Student: The target is a DUF695 domain-containing protein from Rathayibacter: MSETFLEIHVPLTREPGAPEQADDDEYLFPWIDEIETLLAELEGPVEEYDSGEEWANADGEPEYLFFVTGGTEAELAAVARSVALLPSVPTGVYATMNDSAGETGEGAPVDIGL

The starting antibody Fv, numbered sequentially along each chain: VH: QVQLQQSGPELVRPGASVKMSCKASGYTFTRYPMHWVKQRPGQALEWIGMILPGPGSATLNQKFRGKATLNVDKSSNTAYMQLSSLTSEDSAVYYCARLSFRSGYWGQGTTLTVSS VL: DIQMTQSPASLSASVGETVTITCRASENISNYVTWYQQKQGKSPQLLVYNAYNLAEGVPSRFSGSGSGTQFSLKINSLQPEDFGGYFCQHGFSRSSTFGGGTKLEVK

Predicted starting complex, target first:
């Protein structure tokens, strides 16, 4: 049986004010580790489904995806909203509902109230 | 049926450059990172870097900056790695791989021999 | 970056024995470890993902365990085809780290 999960799409945009010549992901994308920590500390019913991974959307733009499962769609959307509102996270976060039989990026949009 | 077909073996002299290829099929090439990995005989795997074919952006292991250059040709679903200023330390099998959380698809490897 | 320390580097065993290979991560990586088998002269093949889940077609004599920083691959009742290389891995985005590998040889 397929498992359902929410994909949280975060544009791979450097933190505002970060140096153009940063040598390290910590300087360019500090929110990657921040989001992973937030998701790892969830106490249910929503929990992390898989570790985050880099991807390119249909327009060819790079994104980092995070995956959460459990709870209701409203509870999943609330977690995605919490991610989007972290101070270091760039604008343009969106979410899609997918399942383990589906192709990445082919999920159905979920409104996260931004 | 993800498949990664790598170019054939290379025999080159020290100081030269080489460009090897990895042709992808069975998935949407532009969406997933392509990784490159080095393995010297009897040695552990060593991550060289990755390229995201959609935007064409690459991330390299610091050890390979200045040694390796990653590129793609989206129209042919092919990733390329160029190695420059070759020495005997570069003699190895080089793999392309599509690595993700629940999957790992590897090419068959390209053997590079750097010999005088 | 995260370091993966694998042990043992080599291991001799007989058909029918049970063996365990371990990996330690330098920091907590939850259950995000992947195990591969690599036969001599061949590319790696996926065995276990997310520390516990067998990849399609992998015999049930293989099992993975662990979380946080300590992970194990166990092979029950070794078969002749199980001899070869094994390694763990973490990371698939912006970096990837491999364990040093284990050569499993017939005694």
């Amino acid at each position: 049986m397929s498992e359902t999960f929410l994909e949280i799409h975060v544009p791979l945009t450097r933190e505002p004010g970060a140096p153009e010549q940063a040598d390290d992901d910590e300087y360019l994308f500090p929110w990657i580790d921040e989001i992973e920590t937030l998701l790892a500390e969830l106490e249910g019913p929503v929990e992390e489904y898989d570790s985050g991974e880099e991807w390119a959307n249909a327009d060819g733009e790079p994104e980092y995806l995070f995956f959460v499962t459990g709870g209701t769609e409203a509870e999943l959307a609330a977690v995605a909203r919490s991610v989007a509102l972290l101070p270091s996270v760039p604008t343009g976060v969106y979410a899609t509902m997918n399942d383990s039989a589906g192709e990445t990026g082919e999920g159905a949009p979920v409104d996260i109230g931004l | 049926q993800v498949q990664l077909q790598q170019s054939g073996p290379e025999l080159v002299r020290p100081g030269a450059s080489v460009k090897m290829s990895c042709k992808a099929s069975g998935y949407t090439f532009t969406r997933y990172p392509m990784h490159w990995v080095k393995q010297r005989p009897g040695q552990a795997l060593e991550w060289i870097g990755m390229i995201l074919p959609g935007p064409g952006s690459a991330t390299l292991n610091q050890k390979f900056r200045g040694k390796a250059t990653l590129n793609v040709d989206k129209s042919s679903n092919t990733a390329y790695m160029q190695l420059s200023s070759l020495t005997s330390e570069d003699s190895a099998v080089y793999y392309c791989a599509r690595l993700s959380f629940r999957s790992g698809y590897w090419g068959q490897g390209t053997t590079l021999t750097v010999s005088s | 970056d995260i370091q993966m320390t694998q042990s043992p580097a080599s291991l001799s065993a007989s058909v029918g024995e049970t063996v365990t290979i371990t990996c330690r991560a330098s920091e907590n990586i939850s259950n995000y470890v992947t195990w591969y088998q690599q036969k001599q002269g061949k590319s790696p093949q996926l065995l276990v993902y997310n520390a516990y889940n067998l990849a399609e077609g992998v015999p049930s004599r293989f099992s993975g365990s662990g979380s946080g920083t300590q992970f194990s691959l166990k092979i029950n009742s070794l078969q002749p085809e199980d001899f070869g290389g094994y390694f763990c891995q973490h990371g698939f985005s912006r970096s990837s780290t491999f364990g040093g590998g284990t050569k499993l040889e017939v005694k």

Tutor: All structures and effects on binding here come from computation, not experiment.

Student: What does heavy G54S/S100V do?

Tutor: It is predicted to be neutral. Heavy Ser54 gains a hydrogen bond to the target's Gly60 backbone, and heavy Val100 rests against target Glu53. But the pose shifts and hydrogen bonds to target Tyr49 and Asp50 disappear, perhaps cancelling the gains. The starting design stays.

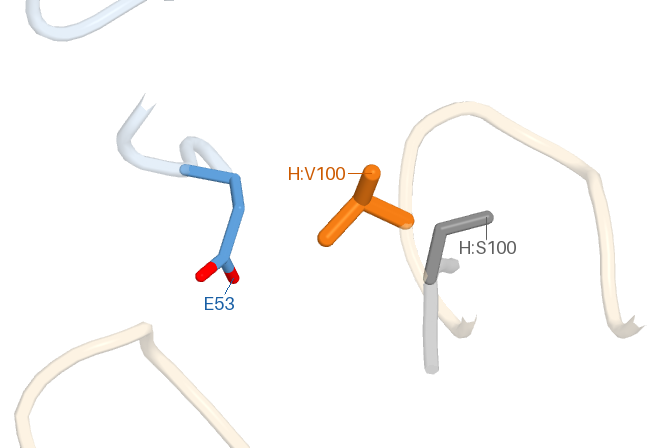
Heavy S100V beside target Glu53, with the old side chain gray, the new one orange and target residues blue. In every panel, a dashed line is a polar contact in that particular model; the text follows the consensus of the predictions, so the two can differ.

Student: And light S93N?

Tutor: Predicted affinity falls sharply. Like serine, asparagine bonds to the target's Glu54 backbone, but it loses contact with target Tyr64. The larger amide may fit poorly, though the contacts hardly explain so big a drop.

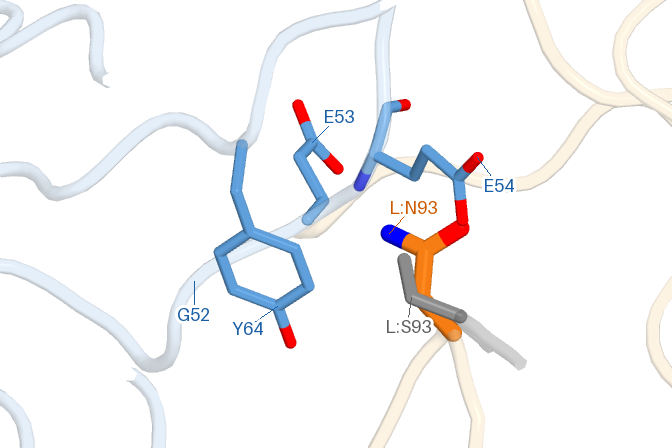
Light S93N with target Glu53, Glu54 and Tyr64.

Student: How about heavy P55Y with light R94Y?

Tutor: The pair is predicted to be harmful. Heavy Tyr55 reaches beyond target Pro62 to Leu12, Arg14 and Phe29 in a shifted pose. Light Tyr94 meets target aromatics but gives up arginine's salt bridges to target Asp25 and Glu54. Losing that charge could be costly on an acidic surface, though neither substitution is isolated.

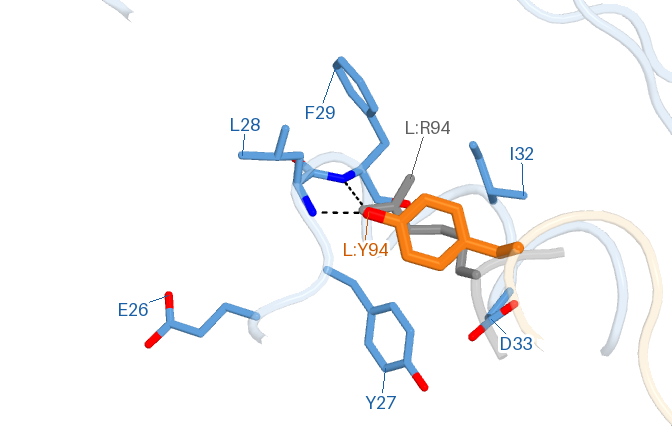
Light R94Y near target Tyr27 and Phe29, with the old binder laid onto the new pose.

Student: What about heavy F101L with light N50H?

Tutor: Predicted affinity is far lower, and no reliable binding pose emerges. Heavy Phe101 in CDR-H3 originally lies against target Asp50 and Ser51, while light Asn50 hydrogen-bonds to that same aspartate. Changing both may undermine this patch.

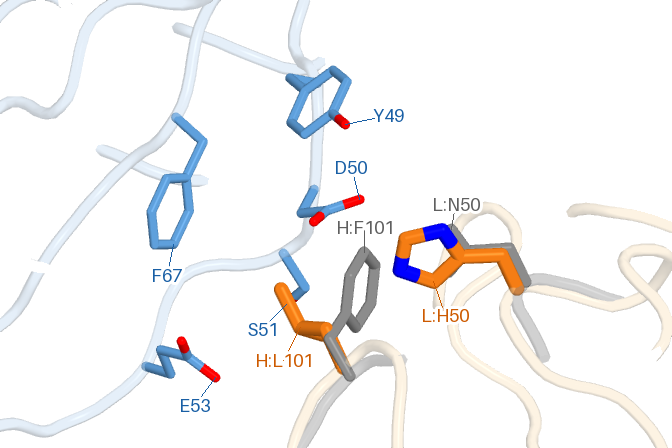
Heavy F101L and light N50H laid onto the earlier pose, near target Asp50 and Ser51.

Student: Does heavy P55I matter?

Tutor: It is predicted to be harmless, and is not kept. Isoleucine covers target Pro62 as proline does, and the pose adjusts, trading hydrogen bonds elsewhere. The proline ring seems dispensable.

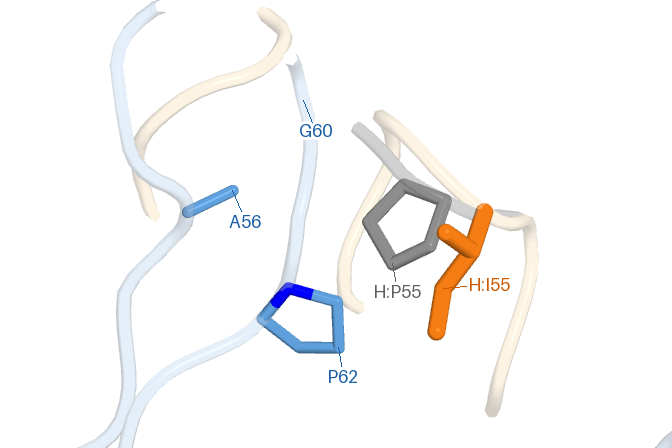
Heavy P55I beside target Pro62.

Student: What happens with heavy F101L and light R94G?

Tutor: They are predicted to be strongly deleterious, leaving the pose uncertain. Glycine removes the side chain that pairs with target Asp25 and Glu54, while leucine replaces the ring over target Asp50. Both rounds containing heavy F101L fare badly, but each includes another substitution, so its share is unknown.

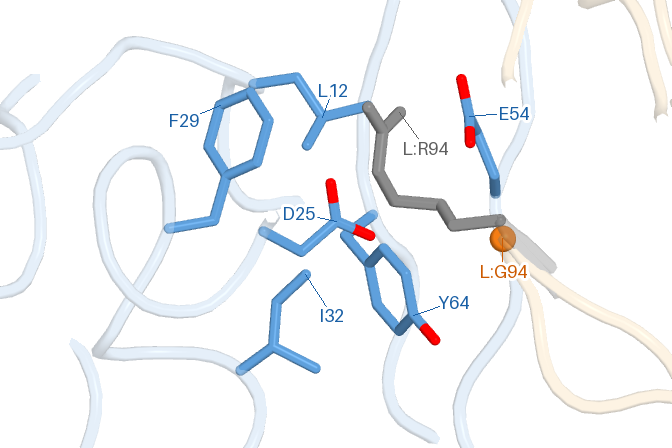
Light R94G laid onto the earlier pose, near target Asp25, Phe29 and Glu54.

Student: And heavy L52Y?

Tutor: Predicted affinity drops steeply. This CDR-H2 leucine nestles against target Glu54, Trp55, Ala56 and Pro62. Tyrosine adds a hydrogen bond to Glu54 but leaves Trp55 and Ala56, and the pose moves. The new bond apparently cannot repay the disturbed packing.

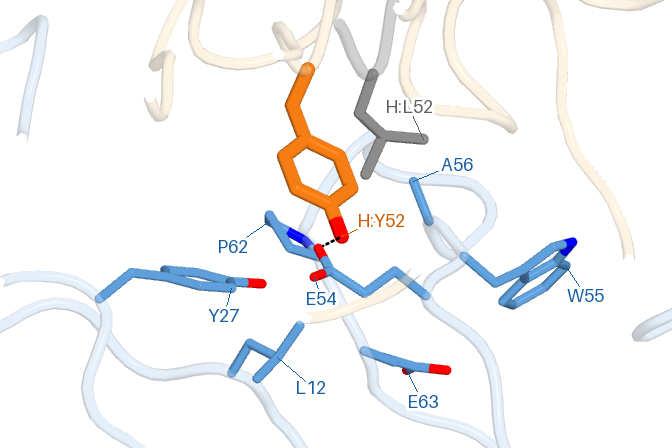
Heavy L52Y among target Glu54, Trp55, Ala56 and Pro62.

Student: What comes of heavy T59L/R102K?

Tutor: Predicted affinity rises, making this the best design so far. Heavy Thr59 has no stable contact, whereas leucine lies against target Asp23 and Tyr27. Heavy Lys102 trades arginine's contacts with target Tyr49 and Asp50 for backbone hydrogen bonds to target Ser100 and Gly102. The pose shifts, and heavy Ala58 pairs backbones with target Glu20. Either substitution could be responsible, and both carry forward.

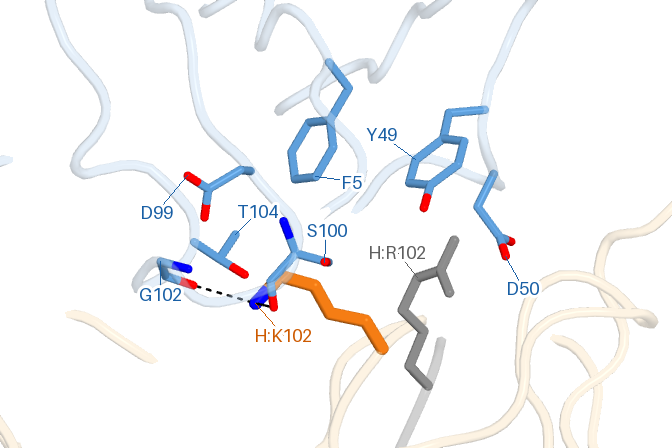
Heavy R102K with target Tyr49, Asp50, Ser100 and Gly102.

Student: How does light R94K fare on that design?

Tutor: Predicted affinity is lower. In the new pose, light Arg94 touches target Tyr27 and forms a salt bridge with target Asp33. Lysine does both too, yet light Asn50 loses its hold on target Tyr49 and Asp50. Arginine's broader charged group may matter, but the local contacts don't show why.

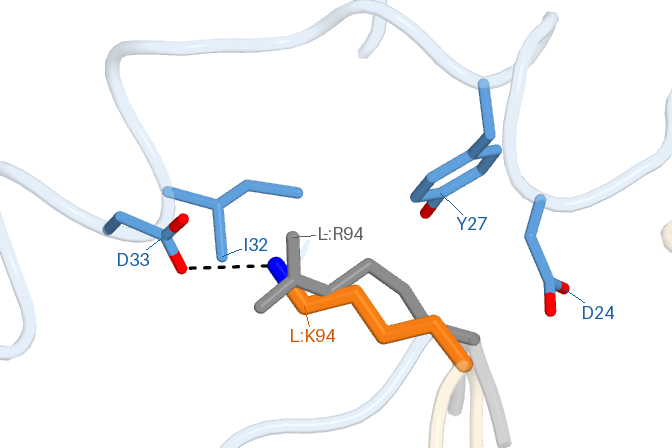
Light R94K beside target Tyr27 and Asp33.

Student: What about heavy M50N with light F92Y?

Tutor: Together they are predicted to be very harmful. The shorter, polar heavy Asn50 loses methionine's packing against target Glu54, while light Tyr92 only grazes the target, much like phenylalanine. The pose shifts, and heavy Ala58 loses its backbone bonds to target Glu20 and Ala22. Those losses may explain the fall, without singling out either substitution.

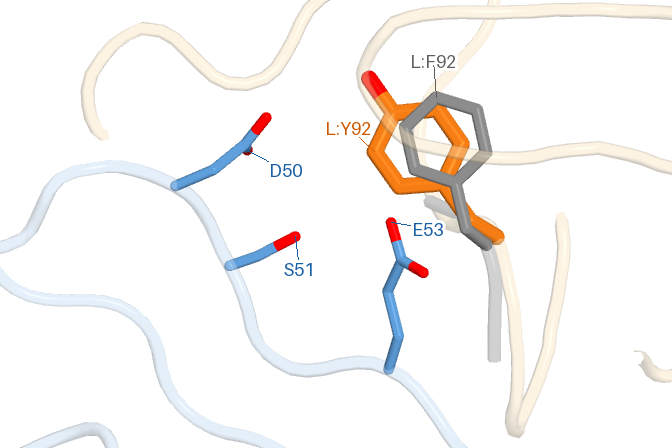
Light F92Y near target Ser51 and Glu53.

Student: And light Y32F?

Tutor: It is predicted to be beneficial. Removing the hydroxyl in CDR-L1 costs a hydrogen bond to target Glu48, but the ring keeps its packing on target Glu48, Asp50 and Ser51 and adds Tyr49. Light Phe92 also settles against target Glu53. Ring packing seems worth more here than the polar bond, and this becomes the best design so far.

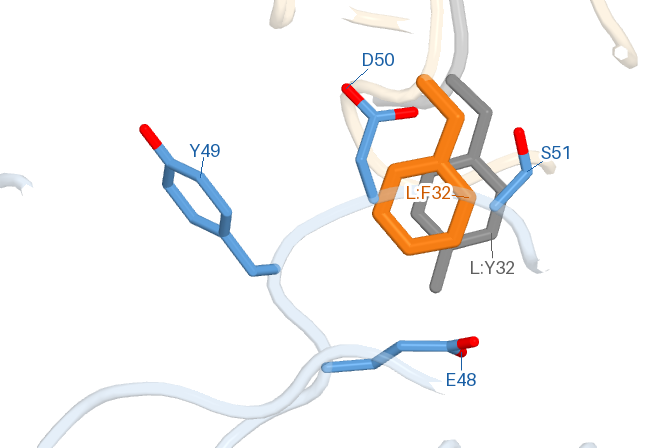
Light Y32F against target Glu48, Tyr49, Asp50 and Ser51.

Student: What does heavy P33S do?

Tutor: Predicted affinity falls a long way, with no dependable pose. Proline sits against target Glu54 and restricts the CDR-H1 backbone. Serine may sacrifice both that packing and the loop's shape.

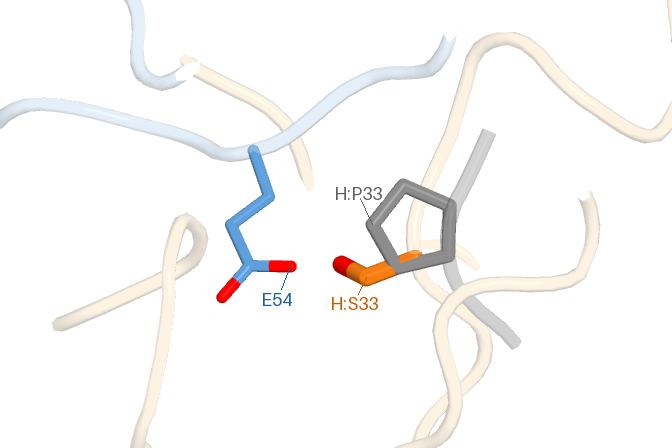
Heavy P33S laid onto the earlier pose, beside target Glu54.

Student: And heavy R31F/Y32K?

Tutor: That is predicted to be highly deleterious, and again the pose is unresolved. Heavy Arg31 and Tyr32 both rest on target Trp55 and engage target Glu106, by salt bridge and hydrogen bond respectively. The pair still offers a ring and a positive charge, but their placement probably matters.

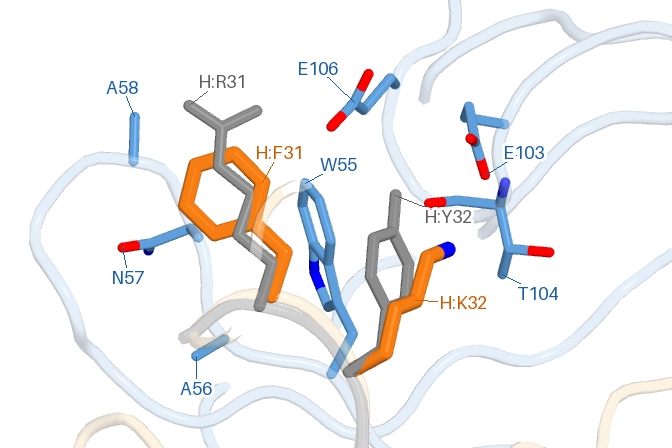
Heavy R31F/Y32K laid onto the earlier pose, near target Trp55, Thr104 and Glu106.

Student: How about heavy P55A?

Tutor: Predicted affinity is essentially unchanged, so proline stays. Alanine only brushes target Pro62. Together with the isoleucine round, this suggests that the contact contributes little.

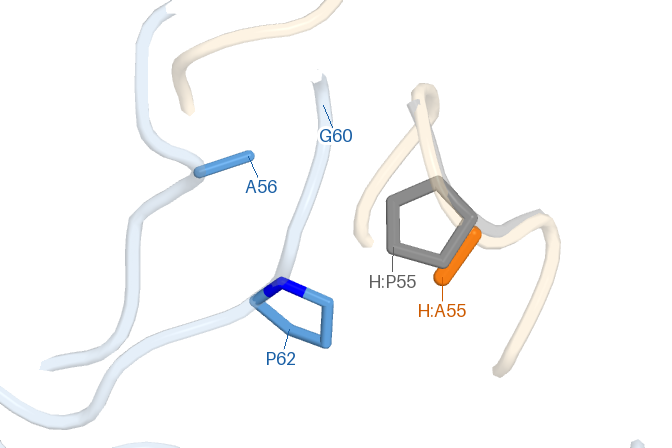
Heavy P55A near target Pro62.

Student: And heavy S57T?

Tutor: It is predicted to be neutral and is not adopted. Threonine leans on target Arg14 as serine does, so the extra methyl seems tolerated, although light Ser93 loses its hydrogen bond to target Glu54.

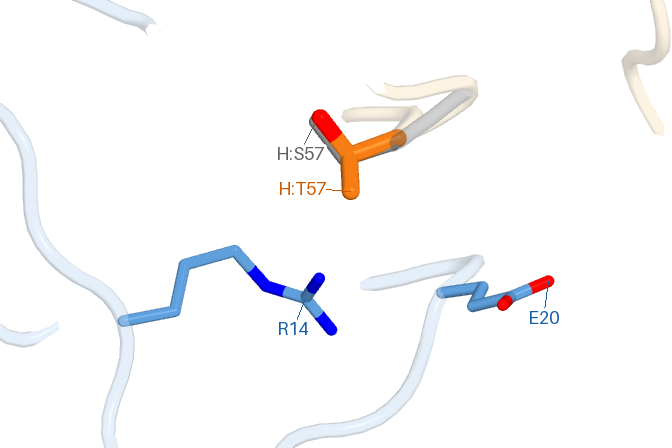
Heavy S57T beside target Arg14.

Student: What about heavy R31N/Y32S?

Tutor: Predicted affinity falls. Heavy Asn31 keeps contact with target Trp55 and the backbone bond to target Ala56, but loses the salt bridge to target Glu106. Heavy Ser32 makes no lasting contact, giving up tyrosine's hold on target Trp55, Thr104 and Glu106. Shorter side chains probably cannot span this patch.

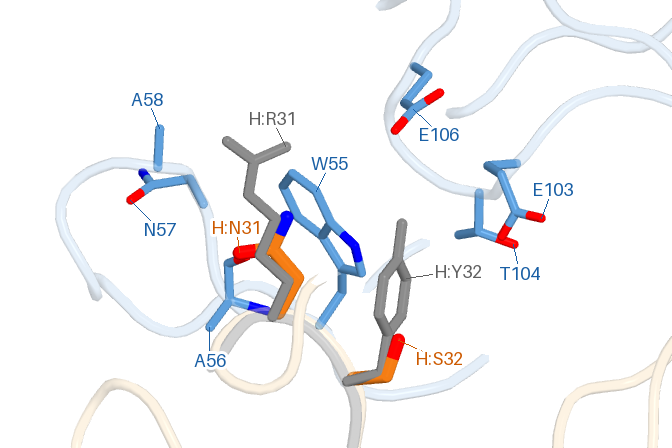
Heavy R31N/Y32S with target Trp55, Ala56, Thr104 and Glu106.

Student: And heavy T30I/L52F?

Tutor: Predicted affinity stays about level, and the pair is not kept. Heavy Ile30 gains packing on target Asp59 and Gly60. Heavy Phe52 exchanges target Trp55 and Ala56 for Leu12 and Glu54, while the bonds to target Glu106 vanish. So a ring can be accommodated here. Tyrosine's hydroxyl may explain its earlier result, but the background and accompanying substitution also differ.

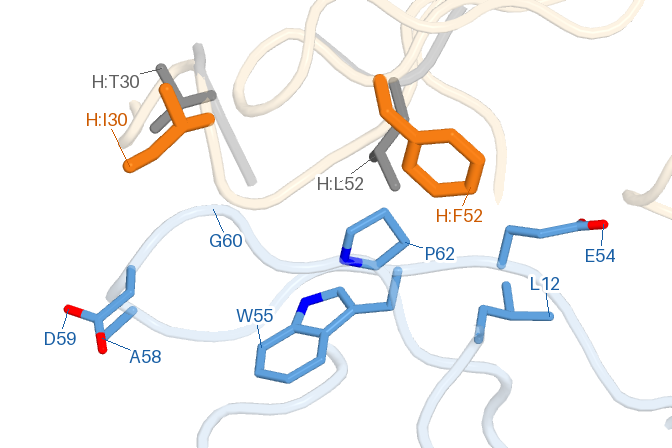
Heavy T30I/L52F with target Leu12, Glu54, Asp59, Gly60 and Pro62.

Student: Which design is best overall?

Tutor: The one carrying heavy T59L/R102K and light Y32F, whose predicted affinity is far higher than at the start, with a confidently modelled interface: VH: QVQLQQSGPELVRPGASVKMSCKASGYTFTRYPMHWVKQRPGQALEWIGMILPGPGSALLNQKFRGKATLNVDKSSNTAYMQLSSLTSEDSAVYYCARLSFKSGYWGQGTTLTVSS VL: DIQMTQSPASLSASVGETVTITCRASENISNFVTWYQQKQGKSPQLLVYNAYNLAEGVPSRFSGSGSGTQFSLKINSLQPEDFGGYFCQHGFSRSSTFGGGTKLEVK

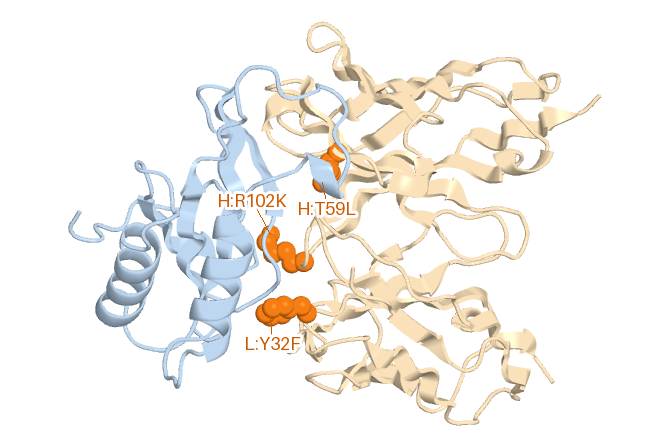
The final complex, with the target pale blue, the binder pale orange and side chains that differ from the start as orange spheres.

Student: So what does this target want from a binder?

Tutor: The predictions favor close packing along the target's stretch from Glu48 to Ala56, with positive charges meeting the acidic residues around it. That means phenylalanine at light 32, proline at heavy 33, a small serine at light 93 and, less conclusively, heavy Phe101, Met50 and a nonpolar residue at heavy 52. They favor heavy Arg31 and Tyr32 reaching target Trp55 and Glu106, and arginine over lysine at light 94, facing target Asp33. Heavy Leu59 and Lys102 are favored as a pair, in a pose that adds backbone bonds to the target's loop around Glu20.

Heavy 55 and 57 tolerate modest changes. The predictions argue against shortening the CDR-H1 side chains, changing light Arg94, or introducing tyrosine at heavy 52 or asparagine at light 93, where a hydrogen bond to target Glu54 does not appear to make up for lost packing.